A tyrosine sits in a surface loop of bacterial ureidoglycolate lyase, its aromatic ring set in a site made mostly of loops and dotted with glycines and charged side chains. This enzyme is the target, and the binder is a 72-residue miniprotein built around two helices. All structures and outcomes here are computer predictions, and real binding may differ.

Target sequence: MRIEIKPKPLTREAFKKFGEVIEKEGRESMIINRGSAEKFYEVCNMDANEKGVKSILHIYIGKGREFPLHINMLEKHPYFSQTFVPRSKEPFYCVVALGGREPDLSTLEIFKTNGDQGVHLNRGTWHFPLICIEDKQEFIVLDGVGINLDEKKVIECVEYNMQDKEIFLIKD

Starting binder sequence: SEEEIEELRELLEMLRDVREDLQADLAAPEAEPDDPDSRLMAPVLRENIEDLEEHIAEYEAELEEAEREAAQ

Predicted complex (target, then binder):
């Protein structure tokens, strides 16, 4: 059976079991540096492993997707969190689920950002890779140290094939 | 090789630190077993810890073998 899902607005309350929303709306701030800046506090806990995991910063340039988009796989990063901070005002979509060895599809949710939001995915959150609406949307992406001894030893990304599921994201 | 041994030791140190972090992450959901989100999250975290422990054991065995071969 084909299932078509419209995304819902990204909010901190709706997203909190998957991760955190990076936004200034609704957060406290203080004027600092003798008036030269406004600091918004505690937007996101990076979940850094201070004792051995190093944070790595990447720049992603995404390709606009075609819709309806087949959600044909999910992935997770069991050992580190992952953060996407857009460098522009275009919204994007975020597909997430909970689950252990396999995603629990009854928890699958799809969100649309509002142009002023990034997302932080908790360790082990199942998700679809970056979904851009427009071509060449740029993101700052932070994740943990990828320790790659060789192709047989890297367990930094776990994939789940959903090609046989007829689940589609409808552009809103 | 000595490079392989060093890489395995470094990987194991990192994985053991991640295990501590996952165990700490599990504390809050386990303290609130009636919360709906906690009921979803605790089994997931336990399963991820179990998977990590299996990988640690595999790399520990691999390191022991590499160290044994280097000693010959």
């Amino acid at each position: 059976m084909r299932i078509e899902i419209k995304p819902k607005p990204l909010t901190r309350e709706a997203f909190k079991k998957f991760g955190e929303v990076i936004e200034k709306e609704g957060r406290e701030s203080m004027i600092i540096n003798r008036g030269s800046a406004e600091k918004f506090y505690e937007v996101c806990n990076m979940d850094a492993n201070e004792k051995g995991v190093k944070s790595i910063l990447h720049i992603y340039i995404g390709k606009g997707r075609e819709f309806p988009l087949h959600i044909n796989m999910l992935e997770k990063h069991p050992y580190f969190s992952q953060t996407f901070v857009p460098r522009s005002k275009e919204p994007f979509y975020c597909v997430v689920a909970l689950g252990g060895r396999e995603p629990d599809l009854s928890t699958l949710e799809i969100f649309k950002t509002n142009g002023d939001q990034g997302v932080h995915l908790n360790r082990g959150t199942w998700h679809f890779p970056l979904i851009c609406i427009e071509d060449k949307q740029e993101f700052i992406v932070l994740d943990g140290v990828g320790i790659n001894l060789d192709e047989k030893k890297v367990i930094e990304c776990v994939e789940y094939n959903m090609q046989d599921k007829e689940i589609f994201l409808i552009k809103d | 090789s000595e490079e392989e041994i060093e890489e395995l030791r470094e990987l194991l140190e990192m994985l053991r630190d991640v295990r501590e972090d996952l165990q700490a992450d599990l504390a809050a959901p386990e303290a609130e077993p009636d919360d709906p989100d906690s009921r979803l999250m605790a089994p997931v975290l336990r399963e991820n810890i179990e998977d990590l422990e299996e990988h640690i054991a595999e790399y520990e065995a691999e390191l022991e073998e590499a160290e044994r071969e280097a000693a010959q």

Each design is made from, and compared with, the best one so far, called the parent. Substitutions are always in the binder.

What does E4R+E47L do to the starting binder? One glutamate lies in each helix, and neither has a known partner, because the parent has no dependable placement on the target.

Result: The design ranks worse. Its placement is also uncertain, so contacts cannot explain the decline, and both substitutions are dropped.

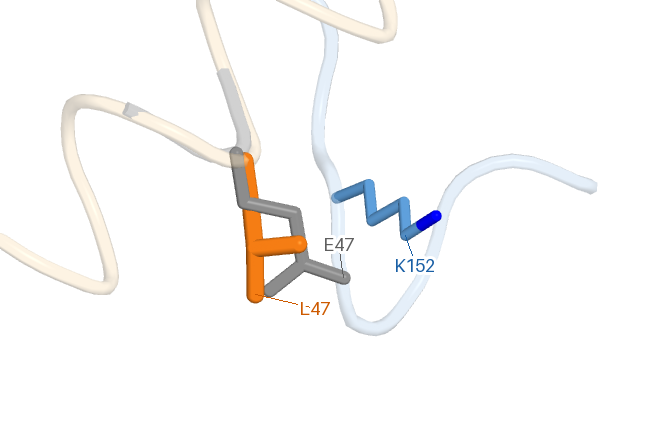
E47L near target K152, with the old binder laid onto the new pose; in close-ups the old side chain is gray, the new one orange and target residues blue. Each close-up shows one of several predicted models, with close polar atoms joined by dashes; the text counts only contacts that most of the models share.

How does M14V+E62Q compare? It shortens a hydrophobic side chain in helix 1 and removes a charge from helix 2 of the same unplaced parent.

Result: The ranking is essentially unchanged. The binder still finds no reliable position, and the parent stays.

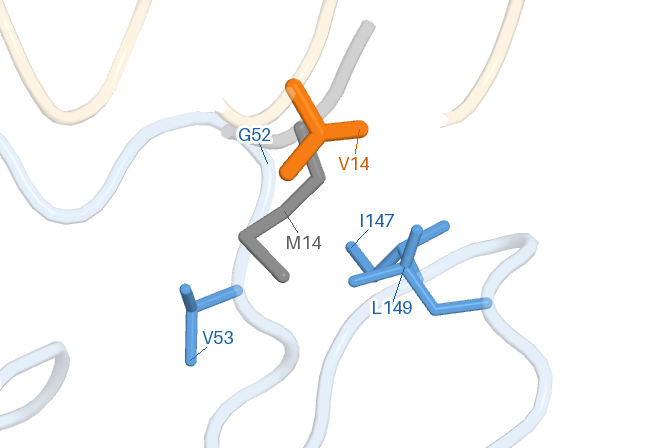
M14V with target G52, V53, I147 and L149.

What follows from L11I, which moves a side-chain branch closer to the backbone of helix 1? L11 has no established contacts.

Result: The design scores about level with the parent. Its docking remains unresolved, and the substitution is not kept.

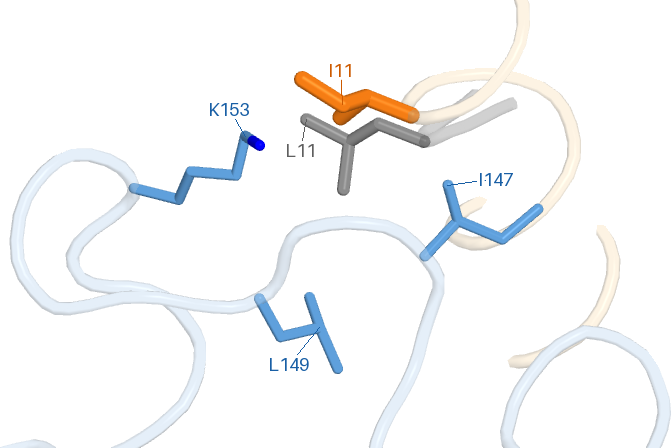
L11I with target I147, L149 and K153.

What happens with E20F, where an aromatic ring replaces a helix 1 glutamate with no known partner?

Result: Predicted binding is about the same. The added hydrophobic surface does not settle the binder, so the starting sequence remains the parent.

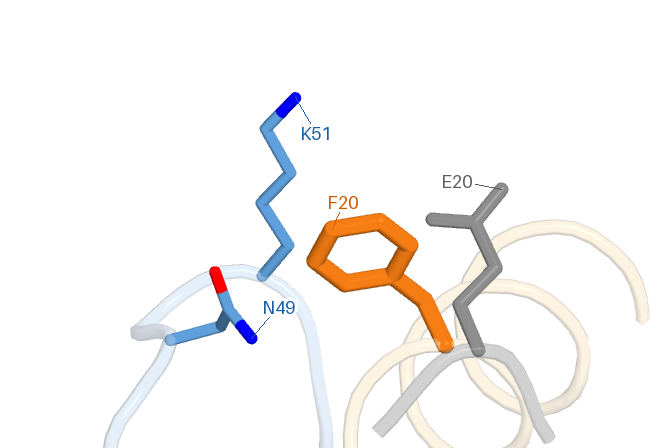
E20F with target N49 and K51.

How does E47P+Y59W fare? Both positions lie in helix 2, and neither has contacts that can be trusted in the parent.

Result: It comes out behind in the prediction, still without a clear placement, and is discarded. Proline lacks the backbone NH that helices use for hydrogen bonding, but its effect cannot be separated from the tryptophan's.

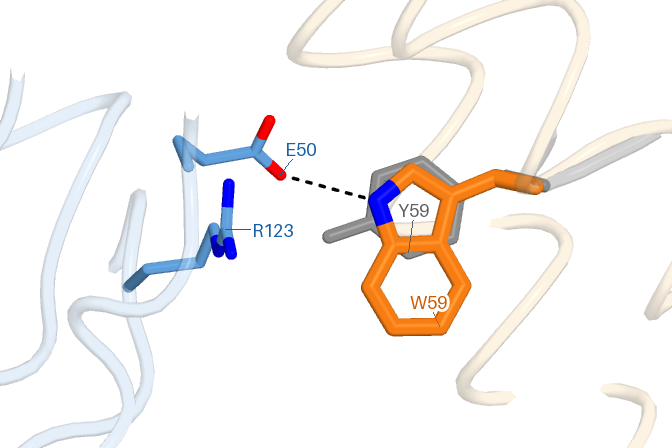
Y59W near target E50 and R123, with the old binder laid onto the new pose.

What does D51E do? It lengthens an acidic side chain in helix 2 by one carbon, at a position with no established partner.

Result: Predicted binding is stronger, and the binder now has a defined placement. E51 forms a salt bridge with target K76 and rests against target R101. The extra reach probably lets the carboxylate meet this positive patch. D51E is carried forward.

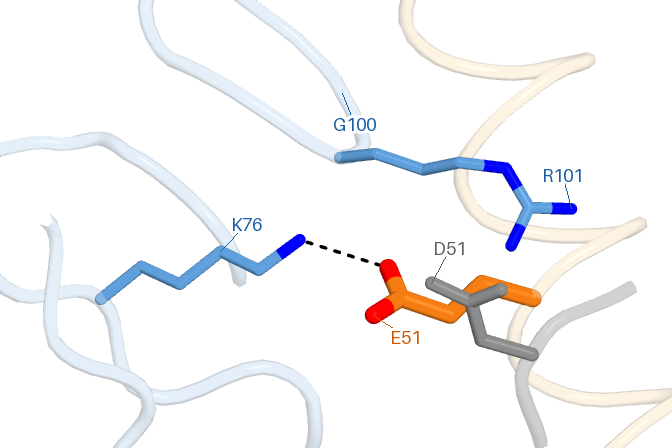
D51E with target K76, G100 and R101.

What is the effect of V44A? In the parent, this helix 2 valine lies against target G99.

Result: The design ranks far better and becomes the parent. A44 still touches G99. In helix 1, binder D21 now meets target E50, L22 meets target R123, and D25 forms a salt bridge with that arginine, while binder D37 loses its salt bridge to target K16. Glycine offers little but backbone, so a small side chain plausibly lets the whole binder sit closer. Alanine also suits a helix better than valine does.

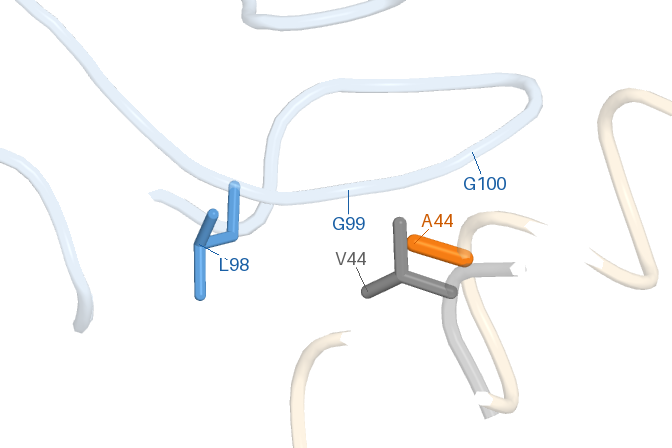
V44A with target L98, G99 and G100.

How does E7Y+D37Y compare? Binder E7, in helix 1, touches target L149, while D37, in helix 2, contacts target K17 and forms a salt bridge with it.

Result: The modelled interaction gets weaker, and the pair is dropped. Each tyrosine keeps the old neighbour, but the K17 salt bridge is gone. Binder M14 leaves target V53, and L22 leaves R123, although E51 gains a salt bridge with R101. The lost charge pair may matter, but either substitution could be responsible.

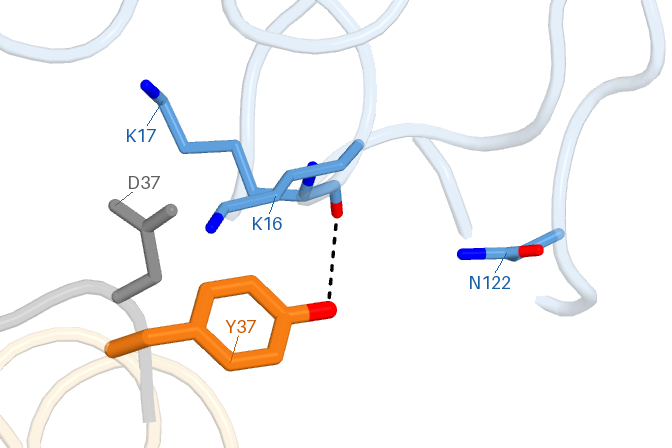
D37Y with target K16, K17 and N122.

What about E7Q+Y59D? E7 touches target L149, and binder Y59 lies along target K153 and hydrogen-bonds to its backbone.

Result: The design ranks about the same and is not kept. Q7 stays on L149, while D59 makes no lasting contact. Binder E47 and E51 gain interactions with target R101, and H55 with target Y79, which may offset the loss of the ring.

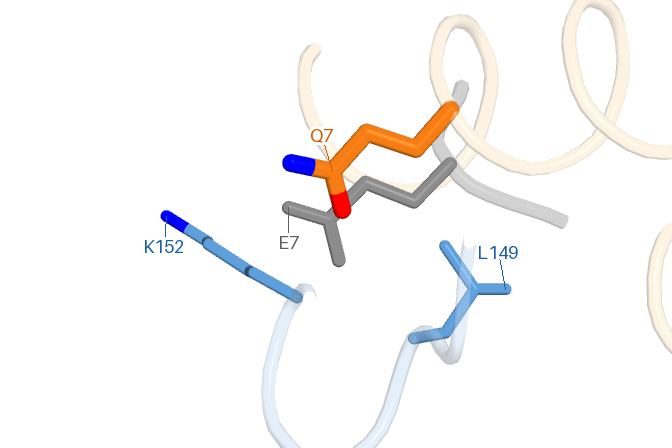
E7Q with target L149 and K152.

What does L11V change? Binder L11 only grazes target I147 and V154.

Result: The prediction hardly moves, and the parent stays. V11 brushes the same residues just as lightly, so trimming this side chain probably gives up little.

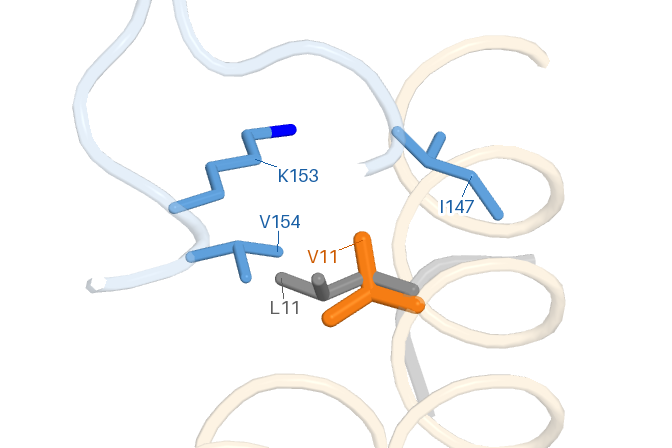
L11V with target I147, K153 and V154.

How does D21E fare? Binder D21 touches target R123 and E50, with its negative charge close to that of E50.

Result: It comes out level in the prediction and is not adopted. E21 lies against target N49 and forms a salt bridge with R123. Trading a like-charge neighbour for a charge pair looks favourable, and the contacts do not explain why it brings no gain.

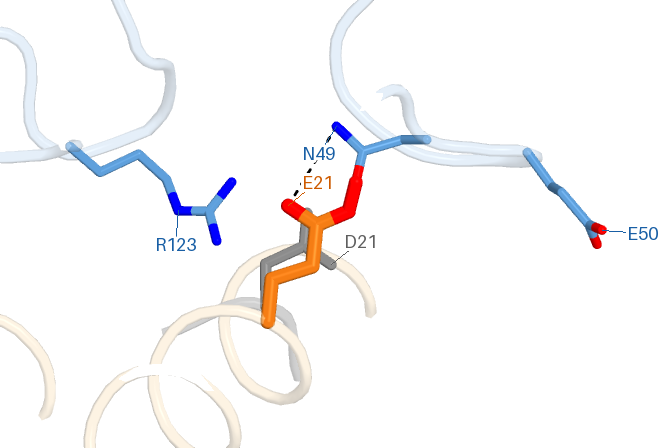
D21E with target N49, E50 and R123.

What happens with L15M? This helix 1 leucine rests on the ring of target Y79.

Result: The design scores below the parent, so leucine stays. M15 still touches Y79, as binder M14 now does, but the arrangement around target R123 changes: D21 gains a salt bridge to it and D25 loses one. Flexible, unbranched methionine may hold the helix against the ring less precisely.

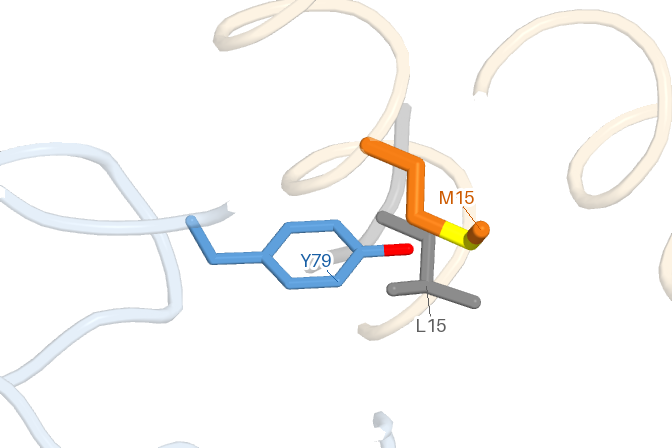
L15M with target Y79.

What follows from D25E, which lengthens the helix 1 acid that forms a salt bridge with target R123?

Result: Predicted binding is weaker, and the parent is retained. E25 keeps the bridge and binder D21 gains one to the same arginine, though it loses contact with target E50. The contacts offer no clear cause. Aspartate may already have the length needed, with less flexibility to give up.

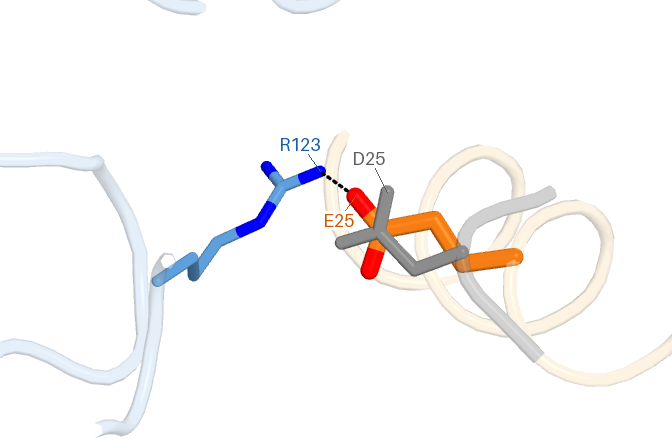
D25E with target R123.

How does E7K+L11I compare? Binder E7 lies against target L149, and L11 just reaches target I147 and V154.

Result: It comes out ahead in the prediction, and both substitutions are carried forward. I11 now sits against target L149 and D150, while K7 only skims L149 and E151. Helix 1 also gains contacts from M14 to target L149, L15 to I155 and D17 to G52. Closer hydrophobic packing is a plausible reason, and lysine may suit the acidic D150 and E151. Neither substitution can take sole credit, since L11I was tried alone only in a binder with no settled placement.

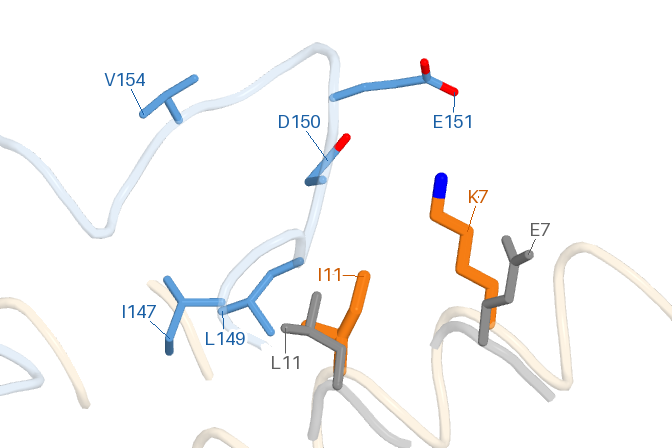
L11I and E7K with target I147, L149, D150, E151 and V154.

What is the effect of N48I+L52E in helix 2? Binder N48 hydrogen-bonds to target K76, and L52 rests on target Y79.

Result: The modelled interaction gets much weaker, and the pair is dropped. The binder shifts, with I48 on target G100 instead of bonded to K76, and E52 touching and hydrogen-bonding to Y79. Binder E13 and D17 gain salt bridges to target K51, but L15 leaves I155, D17 leaves G52 and L22 leaves R123. Losing the hydrogen bond and putting a charge in a hydrophobic contact could each contribute.

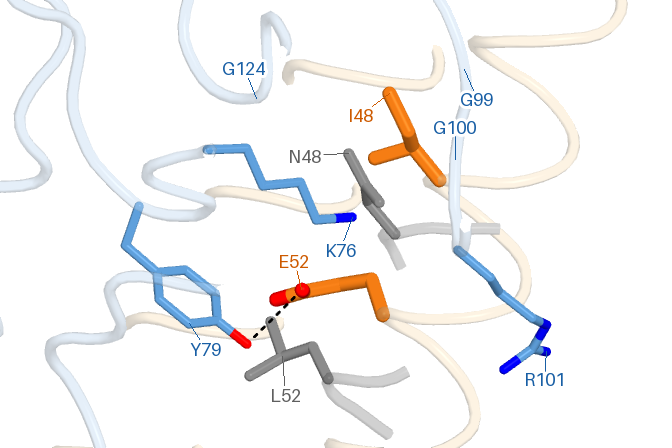
N48I and L52E with target K76, Y79, G99, G100, R101 and G124.

What does A24R do? This helix 1 alanine sits against target N49.

Result: There is no appreciable change in rank, and alanine stays. R24 makes only glancing contact with N49, suggesting that the long side chain extends into solvent.

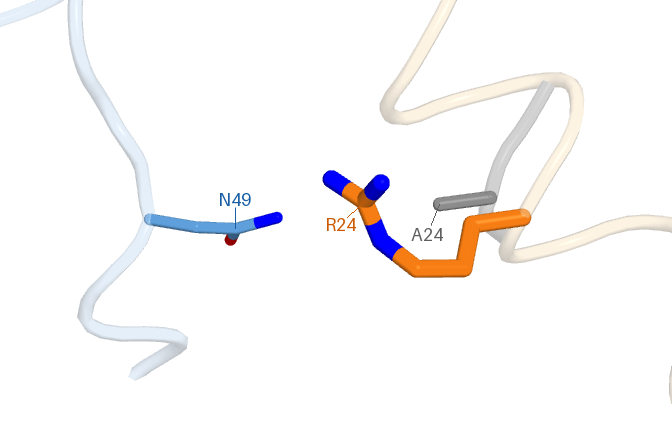
A24R with target N49.

How does L52I fare? It exchanges the binder leucine resting on target Y79 for its isomer.

Result: The design scores far below the parent and is set aside. I52 still touches Y79, and binder H55 gains a hydrogen bond to it. However, L15 loses target I155, D17 loses G52, and E58 loses its salt bridge with K153. Branching beside the backbone may alter how both helices sit around the ring, so hydrophobicity alone seems insufficient here.

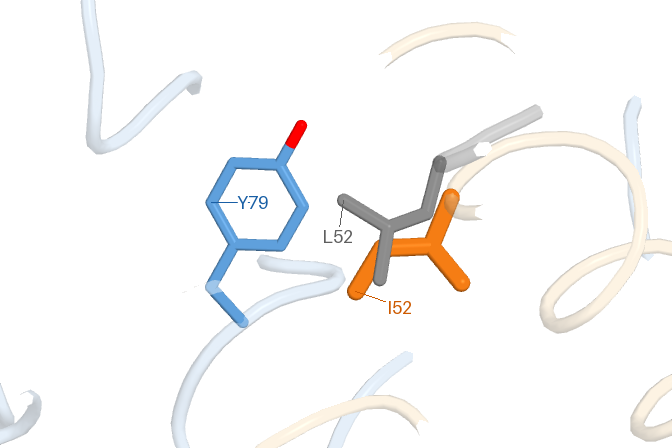
L52I with target Y79.

What happens with D37Y on its own? In this parent, binder D37 touches target K17.

Result: Predicted binding is much weaker, and aspartate stays. Y37 touches both K16 and K17, so the decline is not a matter of lost contact. A small acid probably suits these lysines better than a bulky neutral ring, which also fits the earlier decline with E7Y+D37Y.

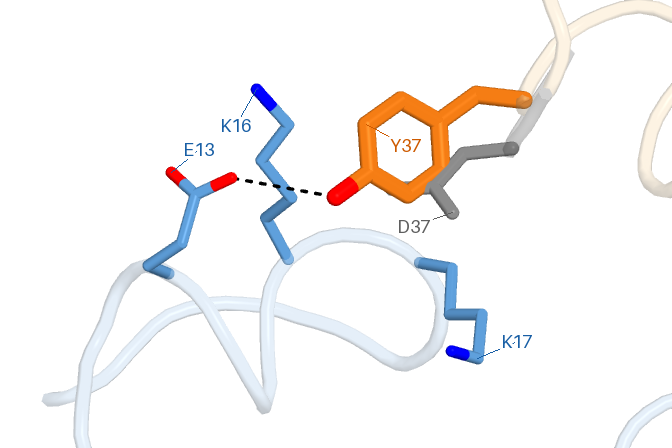
D37Y with target E13, K16 and K17.

The best design overall is E7K+L11I+V44A+D51E. It ranks far better than the starting binder and has a confidently predicted interface.

Final binder sequence: SEEEIEKLREILEMLRDVREDLQADLAAPEAEPDDPDSRLMAPALRENIEELEEHIAEYEAELEEAEREAAQ

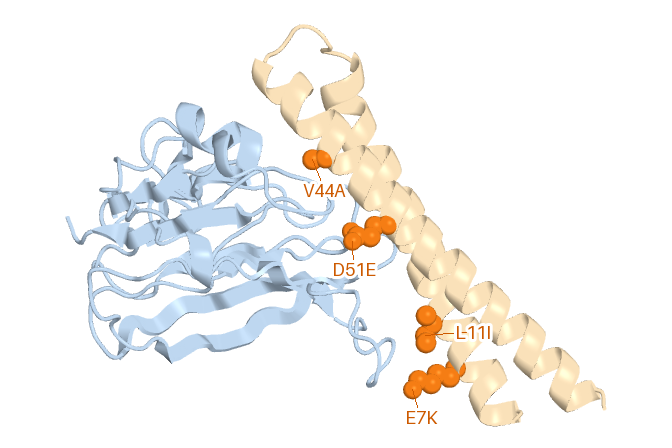
The final complex, with the target pale blue, the binder pale orange and side chains that differ from the start as orange spheres.

What, then, does this target want from a binder? The predictions favor a hydrophobic centre around target Y79, formed by binder L15, V18 and L52, with leucine preferred at 15 and 52. Beside it, I11 and M14 cover target L149, in a design that also has lysine at 7. On helix 2, L40 and M41 meet target L98, and position 44 favors a small side chain against G99.

Around this centre, the predictions favor acids that face the target's positive charges at a suitable length: glutamate at 51 for K76, aspartate at 25 for R123, and aspartate at 37 near K17. Binder N48 also hydrogen-bonds to K76, while E50 and E54 pair with target R101, and E58 and E62 with K153, although none of these was tested alone. Positions 21 and 24 tolerate the substitutions tried.

The predictions argue against valine at 44, methionine at 15, isoleucine at 52, tyrosine at 37, the N48I+L52E pair, and either a shorter acid at 51 or a longer one at 25. A new salt bridge is not enough to expect stronger binding if the helices sit less well on the target.